Binder substitutions against a Sphingomonas plasmid stabilization protein

The target was a plasmid stabilization protein from Sphingomonas.

Target sequence: MSRARWTRKAQQDLAAIDEYYADLSPACADRVGDAAIAAGGFLARNPFAGPQIEGMNARTWRVGQAPYLLVYRPDADGVSILRIVHGSTDWQGMPI

Starting minibinder sequence: SEVEKLVKIYKKKAKKLQNEQDDKGEKVKNEEQSKKAGAFFRQGLRFNRKVQAIAKSKLDDEEKVKLLKQTIKDFEKFAKEFRKWAKETQ

Predicted starting complex, target first:
Amino acid sequence: MSRARWTRKAQQDLAAIDEYYADLSPACADRVGDAAIAAGGFLARNPFAGPQIEGMNARTWRVGQAPYLLVYRPDADGVSILRIVHGSTDWQGMPI
Amino acid sequence: SEVEKLVKIYKKKAKKLQNEQDDKGEKVKNEEQSKKAGAFFRQGLRFNRKVQAIAKSKLDDEEKVKLLKQTIKDFEKFAKEFRKWAKETQ
């Protein structure tokens, strides 16, 4: 059976993105959030689809039109979503 | 003010539910649970936006209080539905 588990940090990342767009573009908040959840489901069925990050036990997968990335890891029953980051930030220094 | 009081009440309840949703999201067992946990989480974010929009609106305080009380009531019903589902899928 496949599933996507969202870590506490990943859920907090999604909430922060939603809050960022809430006043600026609520439609964008919904679009990014819905795309992130859908991407998690896809990755649960295709755990190795994203490229591995060099030097880390994690992979990336692009979300939506803006350069958001899921940082995730395959596990026995699907995937764990570890973080959601903006690709233009120094996200590789962030704790997982 | 009563508006500020109601917003504080909501935020305390929402933080408690957010922690429960964070914990459940890490413990889902299959794709159906993953999708449903995601849907509950997204709905919680929509309640947060609604409370903020009422608080920041140009409505007078009497109308804000009326809408906030109804929204908190709806939020508590939503929280009960999440908790029932989370218990049933332990």

All structures and binding effects reported here were computed predictions rather than measurements.

1. With the starting design as the baseline, the first step put asparagine in place of binder Phe41, which rested against target Gln11 and Leu14. The variant was predicted to engage the target far less strongly than the baseline did. It had no reliable bound structure, probably because a small polar amide could not replace the ring's nonpolar packing.

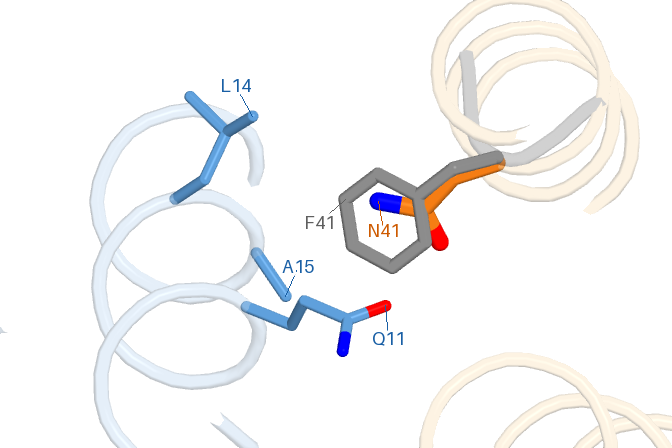
Asparagine (orange) in place of Phe41 (gray), overlaid on the baseline pose, with target Gln11, Leu14 and Ala15 (blue). Throughout, dashed lines are the polar contacts of just the one model drawn; only those that persist from model to model count as bonds in the text.

2. Serine was tried in place of binder Arg49, which formed salt bridges with target Asp18 and Asp30 and lay against Ala22. The predicted consequence was greatly weakened binding. The binder could not be placed with confidence, and serine presumably lacked both the charge and the reach to link the aspartates.

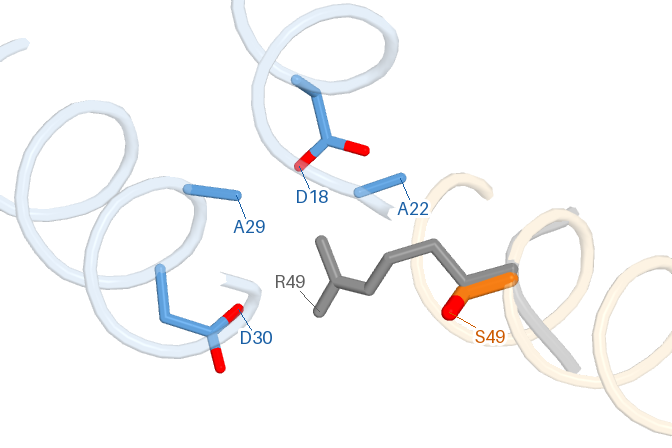
Serine in place of Arg49, overlaid on the baseline pose, with target Asp18, Ala22 and Asp30.

3. This step put glutamate in place of both Lys29, a binder loop residue grazing target Met1 and Arg3, and the aspartate-bridging Arg49. In the predictions, the pair underperformed the baseline by a wide margin. No dependable complex emerged. Repulsion between Glu49 and the target aspartates was plausible, although neither substitution was tested alone.

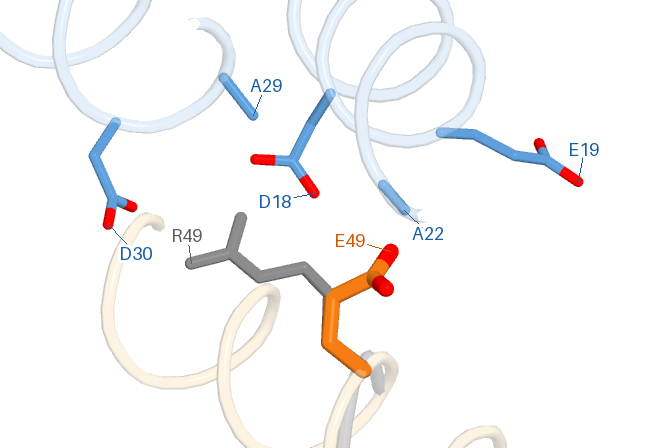
Glutamate in place of Arg49, overlaid on the baseline pose, with target Asp18, Glu19 and Asp30.

4. Lysine in place of binder Arg49 kept a positive charge at the position facing target Asp18 and Asp30. Here, modelled binding got much worse. The pose was uncertain. Charge alone seemed insufficient, perhaps because arginine's broad guanidinium group can span carboxylates that lysine's single amine cannot.

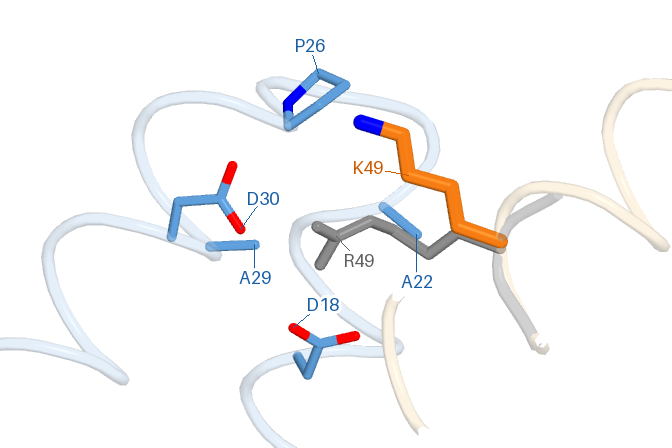
Lysine in place of Arg49, overlaid on the baseline pose, with target Asp18, Pro26 and Asp30.

5. The binder received lysine in place of Ser34, which hydrogen-bonded to the target's Ala4 backbone, and methionine in place of Leu45, which contacted target Ala15 and Asp18. This variant was predicted to bind far less strongly than the baseline. It sat differently on the target, with Lys34 finding no stable partner and Met45 meeting target Trp6, Gln11 and Leu14. Either longer side chain might have disfavored the original arrangement.

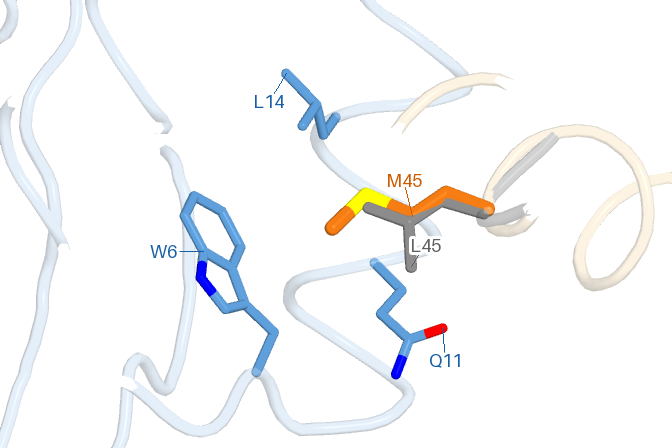
Methionine in place of Leu45, with the earlier binder overlaid on the variant's pose beside target Trp6, Gln11 and Leu14.

6. Glutamate went in place of binder Leu45, the residue lying against target Ala15 and Asp18. The computed consequence was a large loss of binding. No trustworthy pose was obtained. The substitution probably exchanged useful nonpolar contact for a negative charge beside the target's Asp18.

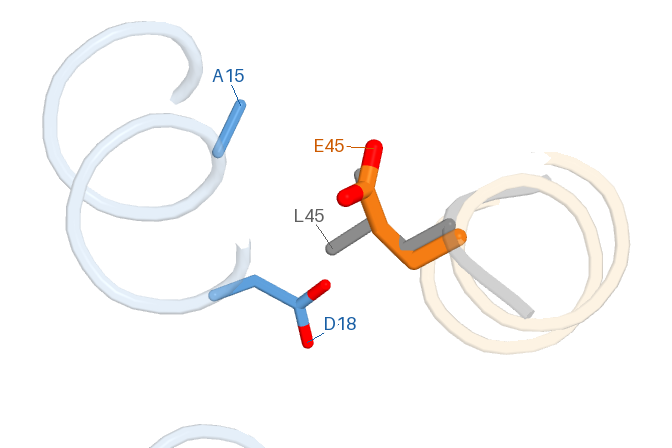
Glutamate in place of Leu45, overlaid on the baseline pose, with target Ala15 and Asp18.

7. Alanine in place of binder Glu31 was combined with proline in place of Arg42. Glu31 had a backbone hydrogen bond to target Ser2 and a salt bridge to target Arg45, while Arg42 paired with target Asp30 and Asp34 and touched Gly33 and Ile37. The set outperformed the baseline in predicted binding and was carried forward. Ala31 only brushed target Ser2 and Arg3, as Pro42 did target Ile37. Elsewhere, binder Arg46 gained a salt bridge to target Asp30, and binder Ser34 and Leu45 gained packing against target Arg3 and Leu14, respectively. Proline usually strains a helix, but the pair may have let the binder's second helix settle more favorably. Neither substitution could be credited individually.

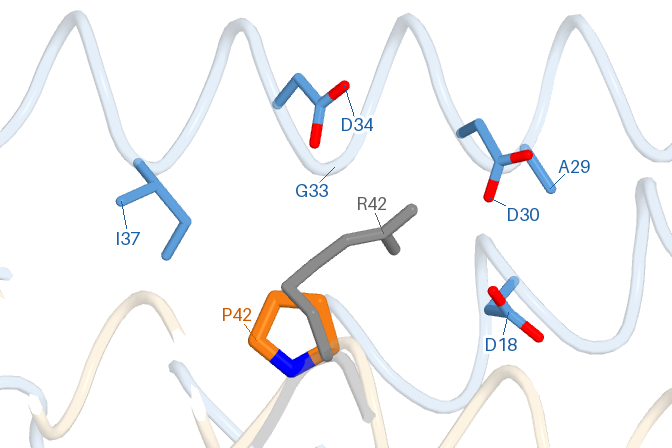
Proline in place of Arg42, with target Asp30, Gly33, Asp34 and Ile37.

8. Valine was placed at the binder's Arg49 position, where the arginine now lay against target Asp18, Ala22 and Ala29 while still bridging Asp18 and Asp30. With valine, predicted binding got much worse. The complex could not be modelled confidently, consistent with a short hydrophobic group being unable to satisfy the aspartates.

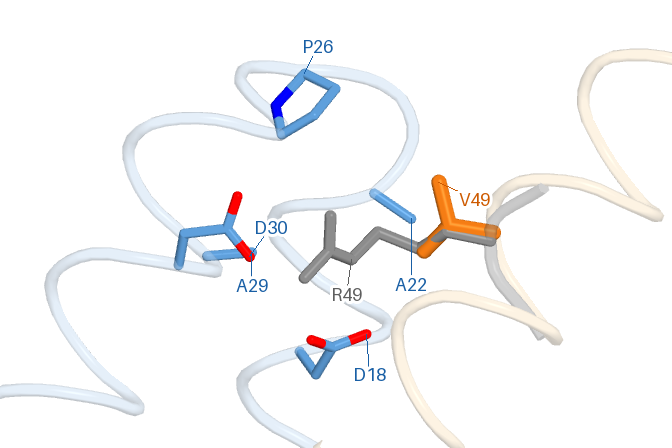
Valine in place of Arg49, overlaid on the baseline pose, with target Asp18, Ala22, Ala29 and Asp30.

9. This step put isoleucine in place of binder Glu26 and phenylalanine in place of Ser34. Glu26 hydrogen-bonded to the target backbone at Trp6 and Arg8, while Ser34 touched target Arg3 and bonded to the Ala4 backbone. The variant was expected to engage the target far less strongly than the baseline. Its placement was unresolved. Neither new side chain could form hydrogen bonds, and either might have crowded the target backbone.

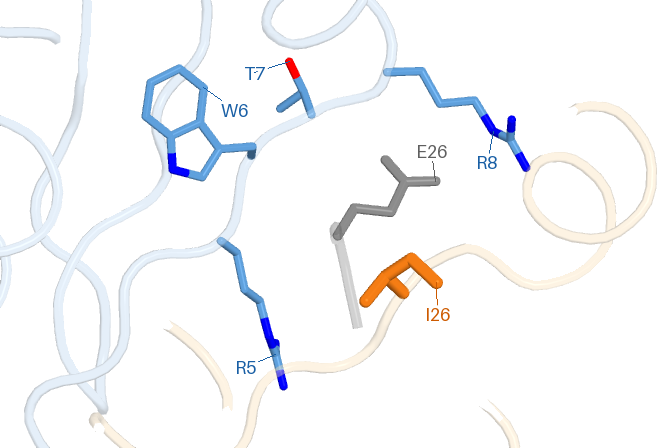
Isoleucine in place of Glu26, overlaid on the baseline pose, with target Arg5, Trp6, Thr7 and Arg8.

10. Methionine was tried in place of Asp22, which lay in the binder's first helix against target Arg8 and Gln11. The predicted consequence was strengthened binding, and the variant became the baseline. Met22 kept those contacts, including a backbone hydrogen bond to Gln11, and also reached target Gln12, although binder Leu45 lost its packing with target Leu14. The longer, flexible side chain probably covered more of the nonpolar stems of these polar target residues.

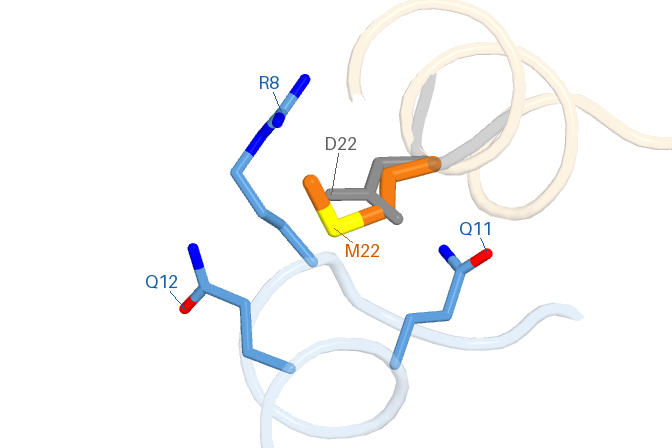
Methionine in place of Asp22, with target Arg8, Gln11 and Gln12.

11. The binder received glutamate in place of Ala31, which skimmed target Met1, Ser2 and Arg3, and lysine in place of Arg46, which paired with target Asp30. The set roughly matched the baseline in computed binding and was not kept. Glu31 rested against target Ser2, Lys46 scarcely reached Asp30, and binder Asp23 gained a salt bridge to target Arg8. These changes may have been minor or may have offset one another.

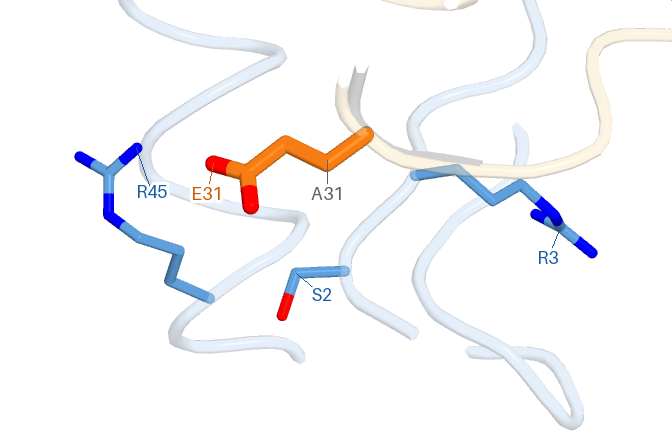
Glutamate in place of Ala31, with target Ser2, Arg3 and Arg45.

12. Glutamate went in place of Asn30, a binder loop residue in marginal contact with target Met1 and Arg3. For this substitution, modelled binding got much worse. No reliable pose resulted, and the slight original contacts did not explain so large an effect.

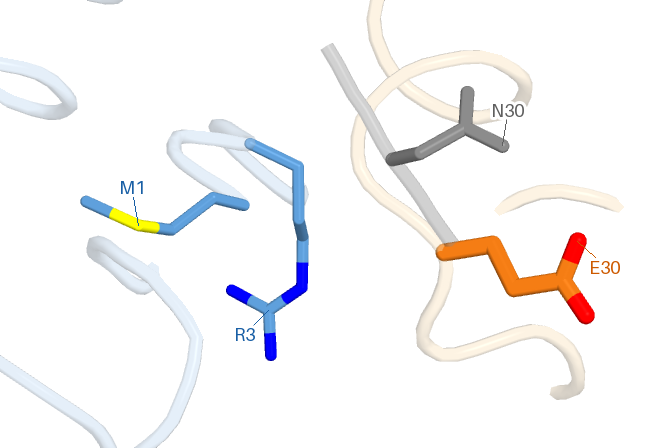
Glutamate in place of Asn30, overlaid on the baseline pose, with target Met1 and Arg3.

13. Alanine in place of binder Glu26, which contacted target Trp6, Thr7 and Arg8, accompanied tryptophan in place of Arg49, the partner of target Asp18 and Asp30. The variant was predicted to hold the target far less strongly than the baseline. Its bound arrangement was uncertain. Losing Arg49 could have sufficed, given the earlier steps, but the share due to Ala26 was unknown.

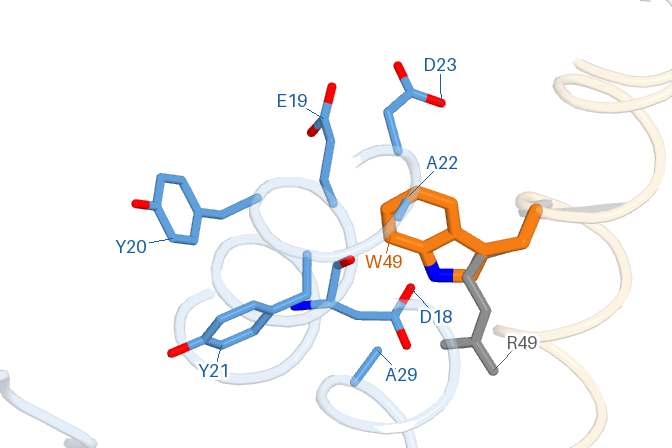
Tryptophan in place of Arg49, overlaid on the baseline pose, with target Asp18, Ala22, Asp23 and Ala29.

14. Phenylalanine was tried in place of binder Leu45, beside target Ala15 and Asp18. The predicted consequence was sharply weakened binding. The ring met target Leu14, Asp18 and Gly33, and binder Pro42 settled against target Ile37. However, binder Met22 and Arg49 lost packing with target Gln12 and Asp18, respectively, and Glu26 lost its backbone bond to target Trp6. Accommodating the ring apparently shifted the binder at a cost across the interface.

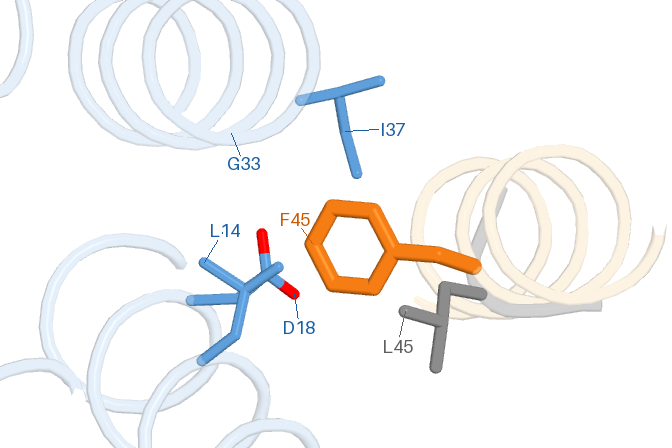
Phenylalanine in place of Leu45, with the earlier binder overlaid on the variant's pose beside target Leu14, Asp18, Gly33 and Ile37.

15. This step put alanine in place of binder Gln18, which only grazed target Ala15. The variant approximately matched the baseline in the predictions and was not adopted. Ala18 made no persistent contact, suggesting a peripheral position. Binder Asp23 gained a salt bridge to target Arg8, Leu45 regained target Leu14, and Glu26 exchanged its backbone bond to target Trp6 for one to Arg5.

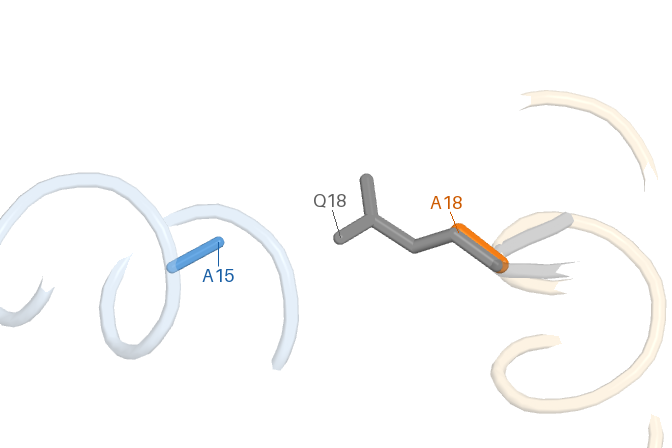
Alanine in place of Gln18, with target Ala15.

16. Tryptophan went in place of binder Glu26, which touched target Thr7 and Arg8 and bonded to the backbone of Trp6 and Arg8. In this case, computed binding got much worse. The binder had no well-defined placement. Glutamate probably suited the exposed backbone amide at the start of the target helix, where a bulky indole could not act as an equivalent acceptor.

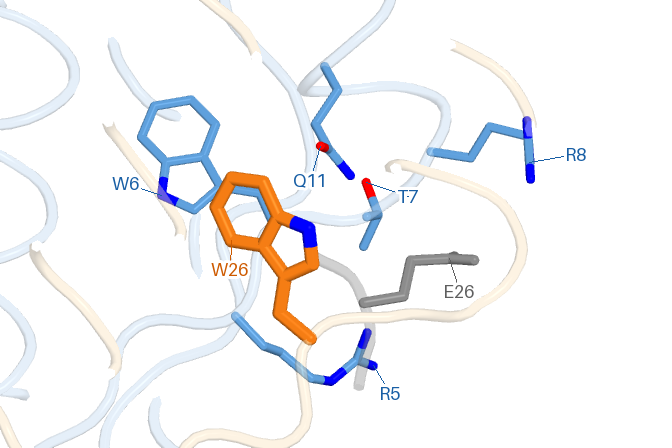
Tryptophan in place of Glu26, overlaid on the baseline pose, with target Trp6, Thr7 and Arg8.

17. Threonine was tried in place of binder Ser34, which contacted target Arg3 and the Ala4 backbone. The variant was predicted to engage the target about as strongly as the baseline, which was retained. Thr34 kept the hydrogen bond and packed against Ala4 instead of Arg3, while binder Asp23 paired with target Arg8. Conserving a small hydroxyl-bearing side chain likely explained the tolerance.

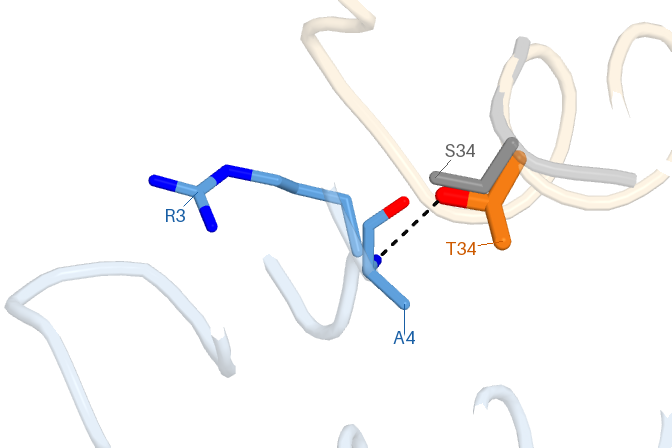
Threonine in place of Ser34, with target Arg3 and Ala4.

18. The binder received leucine in place of Gly25, whose backbone hydrogen-bonded to that of target Trp6. The modelled consequence was weakened binding. Leu25 kept that bond and added packing with target Trp6 and Gln11, but neighboring Glu26 lost its own backbone bond to Trp6. Glycine may have allowed a close approach or backbone shape worth more than the added contact.

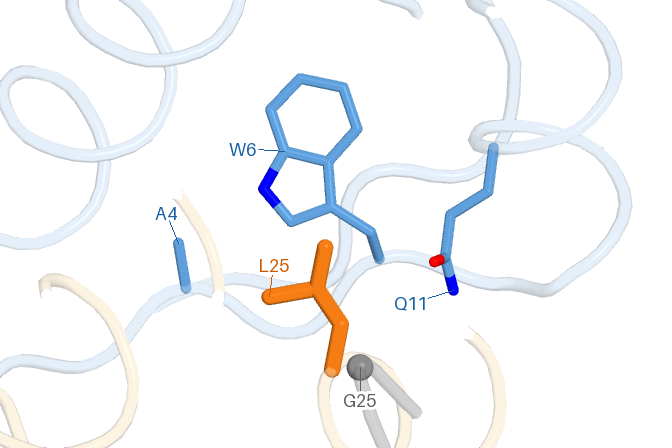
Leucine in place of Gly25, with target Ala4, Trp6 and Gln11.

19. Histidine in place of binder Asn19, which hydrogen-bonded to target Arg8, was combined with valine in place of Met22, which covered target Arg8, Gln11 and Gln12. The set underperformed the baseline in predicted binding. His19 made only glancing contact with Arg8, and Val22 retained Arg8 and Gln11 but fell short of Gln12. Either loss could have been responsible.

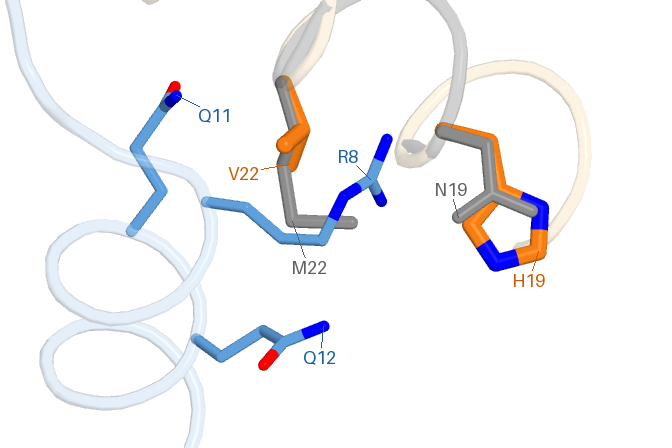
Histidine in place of Asn19 and valine in place of Met22, with target Arg8, Gln11 and Gln12.

The highest-ranked design was that of step 10, with methionine in place of Asp22, alanine in place of Glu31 and proline in place of Arg42. Its interface was modelled with confidence, and its predicted binding was far better than that of the starting design.

Final sequence: SEVEKLVKIYKKKAKKLQNEQMDKGEKVKNAEQSKKAGAFFPQGLRFNRKVQAIAKSKLDDEEKVKLLKQTIKDFEKFAKEFRKWAKETQ

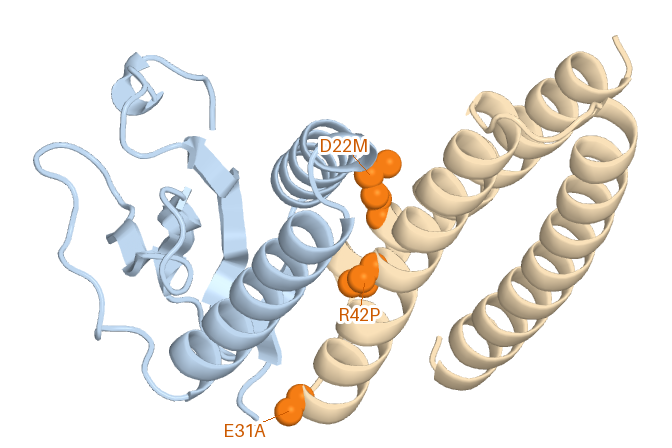
The final complex, with the target in pale blue, the binder in pale orange and side chains differing from the start as orange spheres.

At the target's acidic patch, the predictions favored arginine at binder position 49, spanning target Asp18 and Asp30. No replacement tried was tolerated, even lysine. Binder Arg46 and Lys56 added salt bridges to target Asp30 and Asp23, respectively, though Arg46 appeared less critical and Lys56 was not varied. Along the target helix from Gln11 to Asp18, the preferred binder residues were an aromatic Phe41 and a medium-sized aliphatic Leu45. A small polar group at 41, or an acid or ring at 45, was strongly disfavored.

Near the target's N-terminus, the predictions favored hydrogen bonds to its backbone, made by glycine at binder position 25, glutamate at 26 and serine or threonine at 34. Bulky replacements at these positions fared poorly, as did glutamate at 30. A long, flexible methionine at 22, alongside Asn19, suited the surface formed by target Arg8, Gln11 and Gln12. Binder Ala31 and Pro42 were favored as a pair despite making little contact, possibly because they helped position the residues that carried the interface.